The binder covers a surface of peptide methionine sulfoxide reductase MsrB from Mycoplasma pneumoniae that is made mostly of loops. One stretch presents two consecutive prolines and a tyrosine, and beside it a tryptophan, histidines and cysteines gather where loops meet strands. The binder is a 92-residue miniprotein that approaches this surface with its strands, their connecting loops and its C-terminal tail.

The target sequence is: MSKYQKKSDGELKRTLTKLQYDVTQNAHTEPPYTNEYNRHYEKGIYVDITSGEPLFISTDKFKSGCGWPAFTKPISQDLIANYRDESHGMIRTEVRAKNSNSHLGHVFRDGPEEHGGLRYCINSAALKFIPFAEMESAGYGEYLKLFKESN

The starting binder sequence is: QFEYKGYTIAHRVANDYDGNTLAFIFVLLPGEKADEIDPLYMVKIEKKNGKTIWTATKLIEKDVDITADDALKIARDLKKKGLLNEPSIPPA

Folding the sequences together gives this model.
Amino acid sequence: MSKYQKKSDGELKRTLTKLQYDVTQNAHTEPPYTNEYNRHYEKGIYVDITSGEPLFISTDKFKSGCGWPAFTKPISQDLIANYRDESHGMIRTEVRAKNSNSHLGHVFRDGPEEHGGLRYCINSAALKFIPFAEMESAGYGEYLKLFKESN
Amino acid sequence: QFEYKGYTIAHRVANDYDGNTLAFIFVLLPGEKADEIDPLYMVKIEKKNGKTIWTATKLIEKDVDITADDALKIARDLKKKGLLNEPSIPPA
């Protein structure tokens, strides 16, 4: 059971832009290259904008040239639900946040082989970035260990 | 891909949220590939009240002599050639 809860539909409509709402709730795709996190590589975490649940970390983000933020993996696989998507004359794998059921984007098998070969191509509109320096005060202190080498 | 003012130009096509055509204009320096860099300009093509409106937005800083007016000329030429009719970038 996740301690992060999706905001009510009314609250989402009040607090999200129309683009953020349509991407997360209606599976729209935001435009490439101009989205907030496409060229964003600051140290920190990316949380589900509808629930606050952490989904990705900056150290898993890589430059793919696809026009959207790309990650090699989520923080944990149990945060993500996969669905078959046959839209646009392609067979792709849609990824949603499992807890919120919010649309994130798609996962592809053309990612860096040294990191597992996957590319999570994620809409910036589904994410909110928390800088590393703000994580503890924002209530994400338990995730700071993801940035440290363990013994 | 083609030459403009001595530069190698690439383009990609997408749609925005409202369905307007977005033409992304890349300027490739020697050794660069379009799938490894960001576009220099985005040209938006939208239809309002029976008029077609063309808007160029600079997306990055790059030391090249390609202006917003150049991006508009490039996009108009691509449109004449039928190269802006379909998205060339798969949705995220």

All structures and binding outcomes described here come from computation, and none has been measured. Each candidate is compared with its parent, the best design up to that point.

## Candidate 1: R12V

The prediction for R12V is that it slightly enhances binding. On the binder's second strand, Arg12 hydrogen bonds to target Tyr33, whereas valine packs against that residue. A compact, β-branched side chain suits a strand and may offset the lost bond, although the contacts do not establish why it comes out ahead. R12V is carried forward.

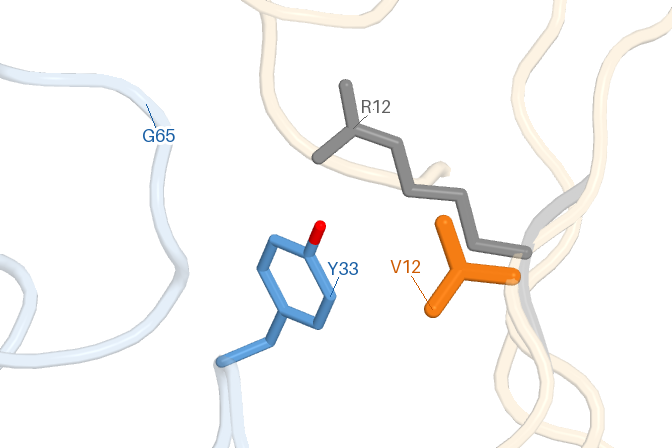
R12V near target Tyr33 and Gly65, with the old side chain in gray, the new one in orange and target residues in blue. Dashes in these pictures mark polar contacts in a single prediction; the text goes by what most predictions agree on, which may be fewer bonds.

## Candidate 2: Y17K

Variant Y17K, modelled against the target, shows a loss in affinity. The binder's loop residue Tyr17 hydrogen bonds to target Lys18 and Asp22 and lies against both, as well as Leu19. Lysine leaves this patch and only grazes target His28 and Pro31. Its flexible chain probably cannot replace the broad ring and hydroxyl in this setting. The parent keeps Tyr17.

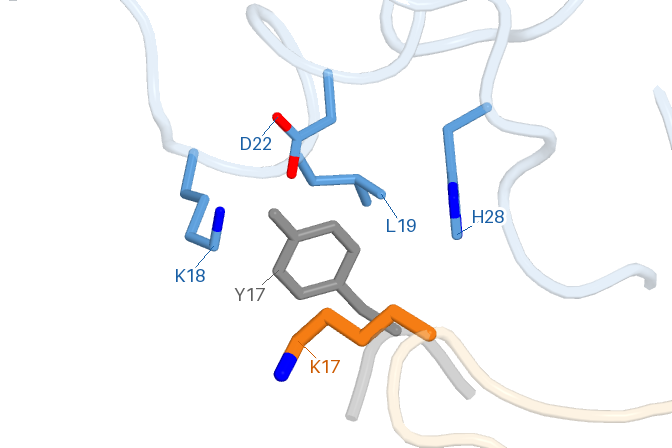
Y17K with target Lys18, Leu19, Asp22 and His28.

## Candidate 3: F2L

Once F2L is introduced, the binder is predicted to be neither tighter nor weaker. Position 2 lies on the first strand, where neither phenylalanine nor leucine makes lasting contact with the target. Exchanging hydrophobic residues there plausibly matters little to the interface, and the mutation is not retained.

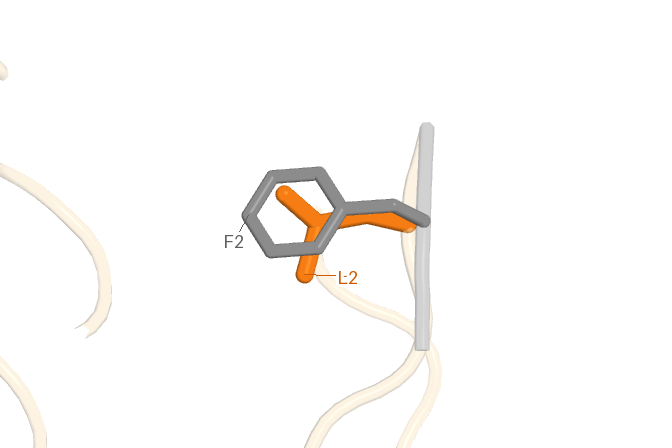
F2L, with no target residue near enough to be drawn.

## Candidate 4: V12K

For V12K, the predicted verdict is essentially no effect on binding. Lysine trades valine's packing on target Tyr33 for a hydrogen bond, resembling the original arginine. Either kind of contact therefore seems acceptable, and valine's earlier small advantage cannot simply reflect a dislike of positive charge. Val12 stays.

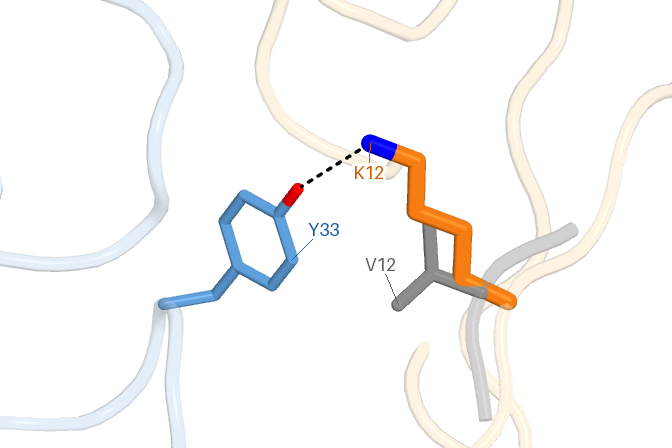
V12K beside target Tyr33.

## Candidate 5: M42T

Assessed against the target, M42T gives a computed loss in affinity. Met42, on the binder's fourth strand, only brushes target Thr34, and threonine makes no persistent contact. So small a local change hardly explains the result. The effect may be indirect, since binder Ile89 also loses its packing against target Pro32 and Trp68. Met42 is kept.

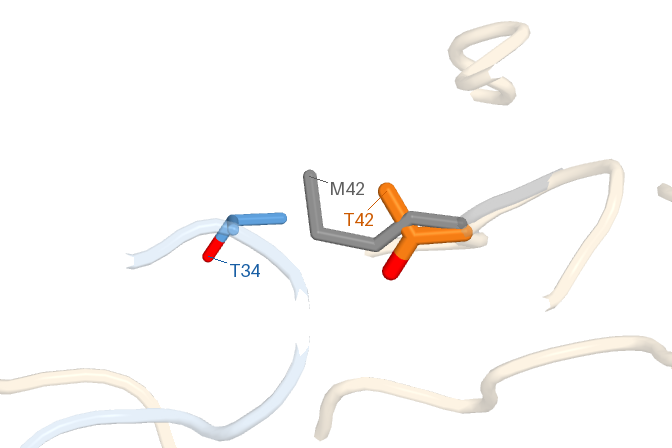
M42T beside target Thr34.

## Candidate 6: P91Y

With P91Y in place, the binder is expected to hold about as tightly as its parent. In the tail, Pro91 rests against target Thr29 and His88 and makes a backbone hydrogen bond to target Arg92. Tyrosine preserves these and also reaches target Trp68. Packing on target Pro31 and Pro32 is reduced elsewhere, perhaps cancelling any benefit, and the mutation is set aside.

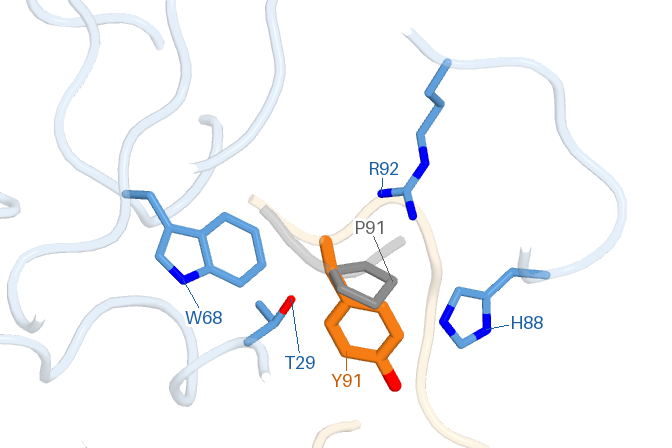
P91Y among target Thr29, Trp68, His88 and Arg92.

## Candidate 7: N15F/D16M/L59R

The combination N15F/D16M/L59R is predicted to reduce binding. On the second strand, Phe15 loses asparagine's glancing contact with target Pro31, while Met16 packs on that proline more fully than aspartate does. In a binder loop, Arg59 settles against target Thr34, which leucine only skims.

Meanwhile, binder Tyr17 loses its hold on target Asp22 and its packing on Lys18. This may contribute to the decline, but no single mutation can be blamed, and all three are discarded.

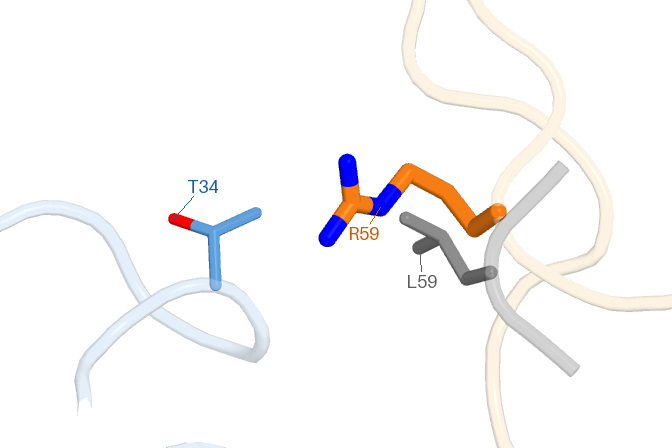
The L59R mutation beside target Thr34.

## Candidate 8: D38E

Variant D38E shows no appreciable change in modelled affinity. The binder's loop residue Asp38 forms a salt bridge with target Arg39. Glutamate, longer by one methylene, still lies against that arginine but exchanges the bridge for a hydrogen bond to target Asn38. The two polar arrangements appear roughly equivalent, and Asp38 remains.

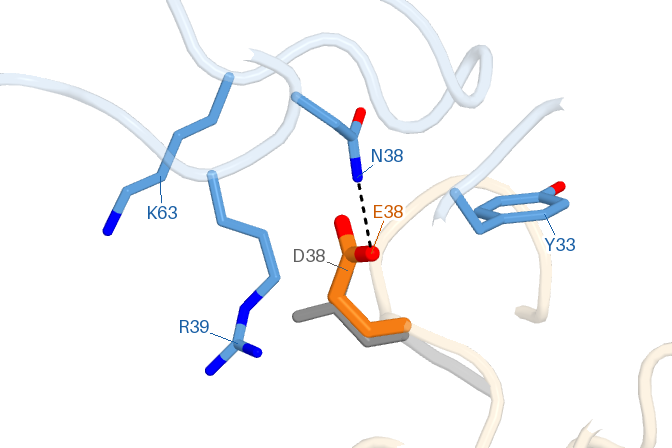
D38E with target Tyr33, Asn38, Arg39 and Lys63.

## Candidate 9: A14Y/F26K/A92L

Once A14Y/F26K/A92L is introduced, the design becomes a tighter binder in the prediction. On the second strand, Ala14 reaches only target Pro32, whereas tyrosine extends along Glu30, Pro31 and Pro32 and hydrogen bonds to the backbone of Thr29. Aromatic rings generally pack well against prolines.

On the third strand, Lys26 preserves phenylalanine's packing on target Tyr33 and adds a hydrogen bond, as its hydrocarbon stem and terminal amine allow. At the C-terminus, Leu92 keeps alanine's contact with target Trp68 and adds Thr29, Cys121, Ile122 and Asn123, while its backbone bonds to Thr29 and His103 in place of His106. This comparison cannot apportion the credit, and all three mutations pass into the new parent.

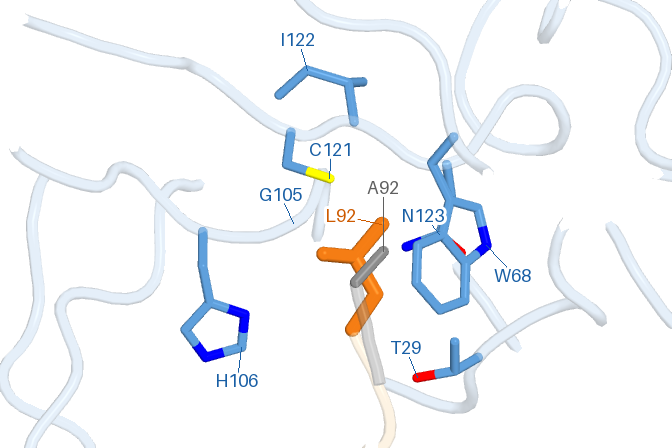
The A92L mutation among target Thr29, Trp68, His106, Cys121, Ile122 and Asn123.

## Candidate 10: P91T

P91T is predicted to do little or nothing to binding. Threonine packs against target Thr29 where proline meets His88, and the backbone hydrogen bond to target Arg92 survives. Because that bond needs no particular side chain, it may explain why this tail position accepts both threonine and tyrosine. The parent is unchanged.

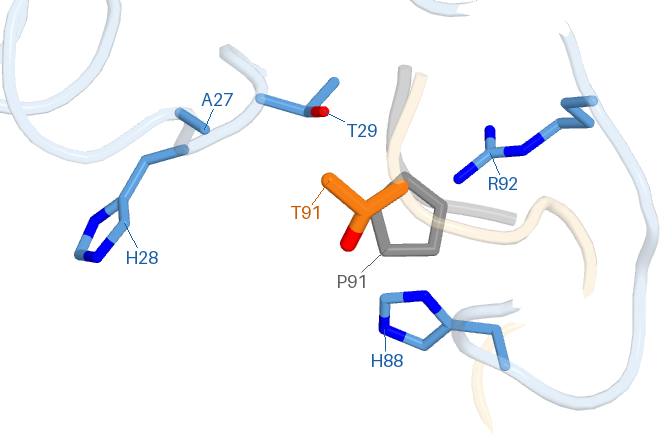
P91T with target Ala27, His28, Thr29, His88 and Arg92.

## Candidate 11: F24S

Modelled against the target, variant F24S suffers a large loss in affinity. From the third strand, Phe24 spans target Pro32 and Tyr33, but serine touches only the tyrosine. A small polar residue presumably leaves this hydrophobic surface poorly covered, and a new contact between binder Met42 and target Tyr33 does not make up for it. Phe24 is retained.

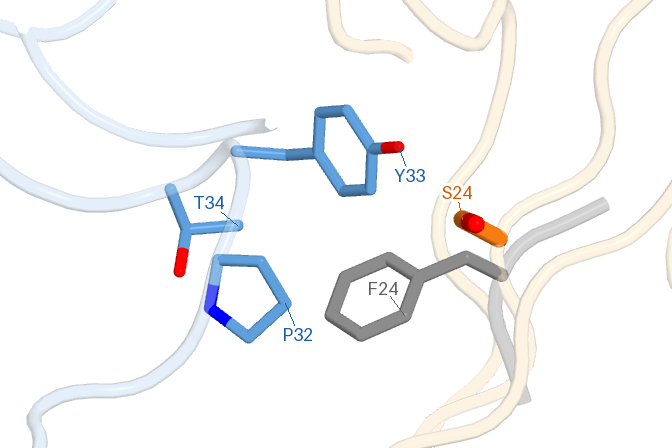
F24S facing target Pro32, Tyr33 and Thr34.

## Candidate 12: Y17E/P91Y/L92P

With Y17E/P91Y/L92P, the binder is computed to be about as tight as before, although it sits differently on the target. Glu17 gives up tyrosine's packing on target His28 for a salt bridge to Lys18, but also approaches the like charge of Asp22.

In the tail, Tyr91 loses the backbone bond to target Arg92 and makes only faint contacts, and Pro92 keeps just Trp68 of leucine's target partners. Binder Ile89 moves from target Trp68 to His88 and Met90. The contacts do not readily explain why these losses cost so little. None of the mutations is adopted.

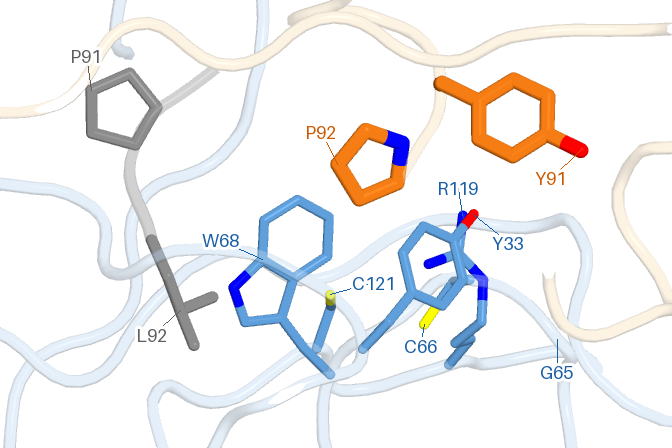
L92P and P91Y, with the old binder overlaid on the new pose, near target Tyr33, Gly65, Cys66, Trp68, Arg119 and Cys121.

## Candidate 13: D35M/L59Q/P90M

The prediction for D35M/L59Q/P90M is that binding stays much the same. Binder loop position 35 remains at the fringe of target Ser64 and Gly65, and Gln59 replaces packing on target Thr34 with a backbone hydrogen bond to Arg39.

The new methionine in the tail lies against target Thr29 and Trp68, whereas the proline meets the target's own Met90. The binder shifts, and its Pro91 loses the bond to target Arg92. Gains and losses may balance, and the parent stands.

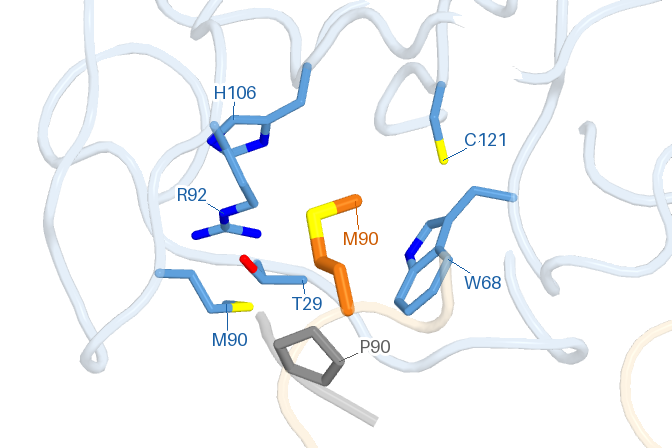
The P90M mutation among target Thr29, Trp68, Met90, Arg92, His106 and Cys121.

## Candidate 14: L59Q

Variant L59Q, taken alone, gives no real change in predicted affinity. Again, leucine's packing on target Thr34 yields to a backbone hydrogen bond with target Arg39, and here binder Asp38 loses its salt bridge to that arginine. This part of the interface seems able to rearrange at little cost. Leu59 stays.

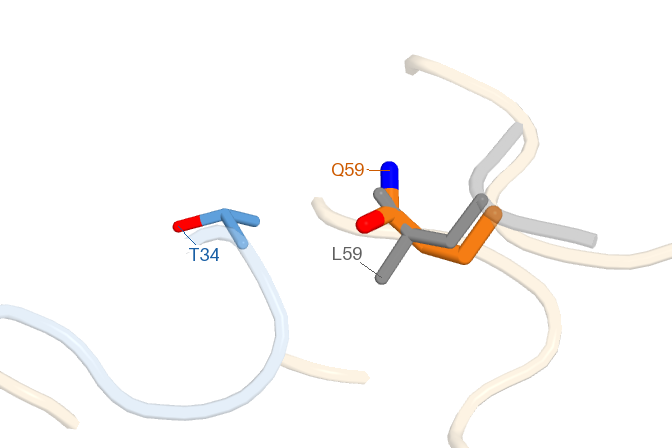
L59Q beside target Thr34.

## Candidate 15: K26Y

Once K26Y is introduced, the binder is predicted to become far weaker. Tyrosine still hydrogen bonds to target Tyr33 but lacks lysine's packing against it, and binder Val12 loses contact with Tyr33 too. The bond alone is evidently insufficient: a rigid ring may be unable to form it without disturbing the surrounding fit. Lys26 is kept.

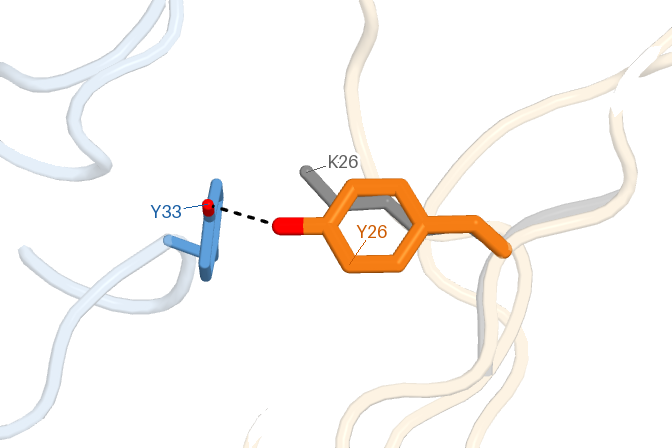
K26Y beside target Tyr33.

## Candidate 16: L92A

The reversion L92A is predicted to enhance binding. Alanine gives up leucine's packing on target Thr29, Ile122 and Asn123 but keeps Trp68 and Cys121. Its backbone still bonds to target Thr29 and returns from His103 to His106, while binder Tyr17 gains a hydrogen bond to the Thr29 backbone.

The smaller residue may let the terminus seat more comfortably, which suggests that candidate 9 improves in spite of its leucine. This design becomes the parent.

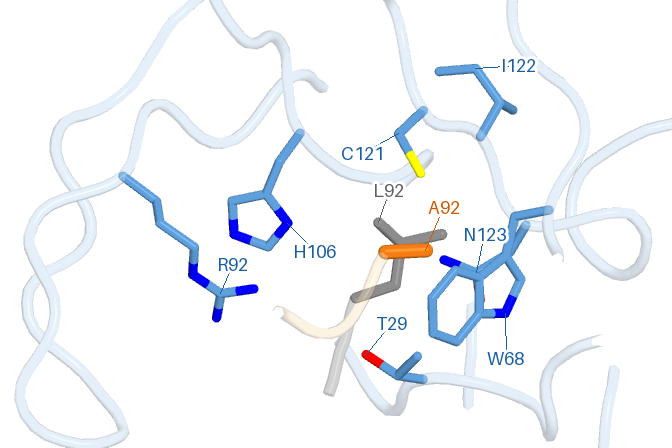
L92A among target Thr29, Trp68, Arg92, His106, Cys121, Ile122 and Asn123.

## Candidate 17: K26F

Variant K26F, computed against the target, shows a probable loss in affinity. Phenylalanine packs against target Tyr33 but cannot supply lysine's hydrogen bond, and the binder's tail also loses its bond to target Arg92 and its contact with Cys121. Although uncertain, the result agrees with K26Y in suggesting that position 26 does best when it both packs and bonds. Lys26 remains.

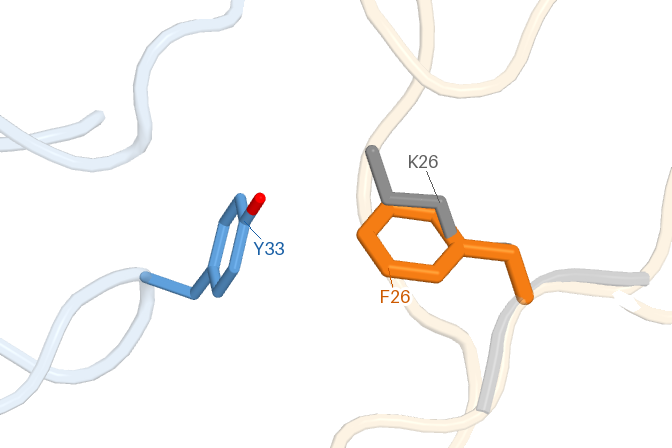
K26F beside target Tyr33.

## The resulting design

The best design is candidate 16, which differs from the start by R12V/A14Y/F26K. It is predicted to bind far better than the starting binder, and its interface is modelled with confidence.

Its sequence is: QFEYKGYTIAHVVYNDYDGNTLAFIKVLLPGEKADEIDPLYMVKIEKKNGKTIWTATKLIEKDVDITADDALKIARDLKKKGLLNEPSIPPA

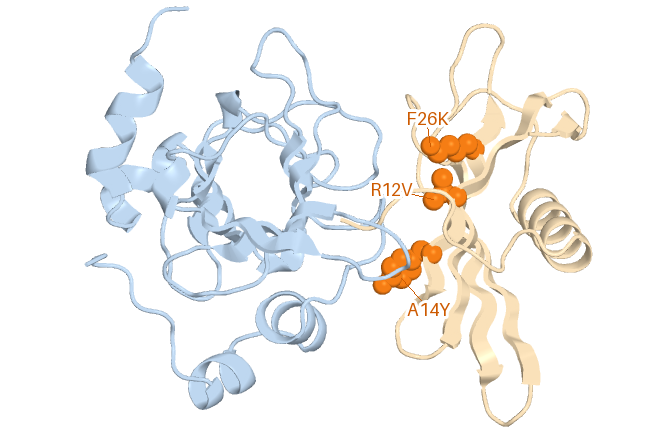
The final complex, with the target in pale blue, the binder in pale orange and the side chains of R12V/A14Y/F26K as orange spheres.

## What the target asks of a binder

The predictions favor close coverage of the target loop from Thr29 to Tyr33 by the binder's second and third strands. Position 24 appears to need a large hydrophobic side chain, such as phenylalanine, across target Pro32 and Tyr33. Position 26 does best with lysine, which both packs against and bonds to target Tyr33, while position 12 accepts valine or lysine. Binder Tyr14 lies along the target's prolines and probably helps, although it is never compared with alanine on its own.

In the tail, the models favor alanine over leucine at position 92, against target Trp68 and Cys121, with backbone hydrogen bonds holding the terminus. A longer list of contacts is no guarantee of better predicted binding. Binder positions 2, 38, 59 and 91 tolerate the single mutations tried without benefiting from them.

The predictions argue most strongly against serine at binder position 24 and tyrosine at 26, and also against lysine at 17, threonine at 42 and, less certainly, phenylalanine at 26.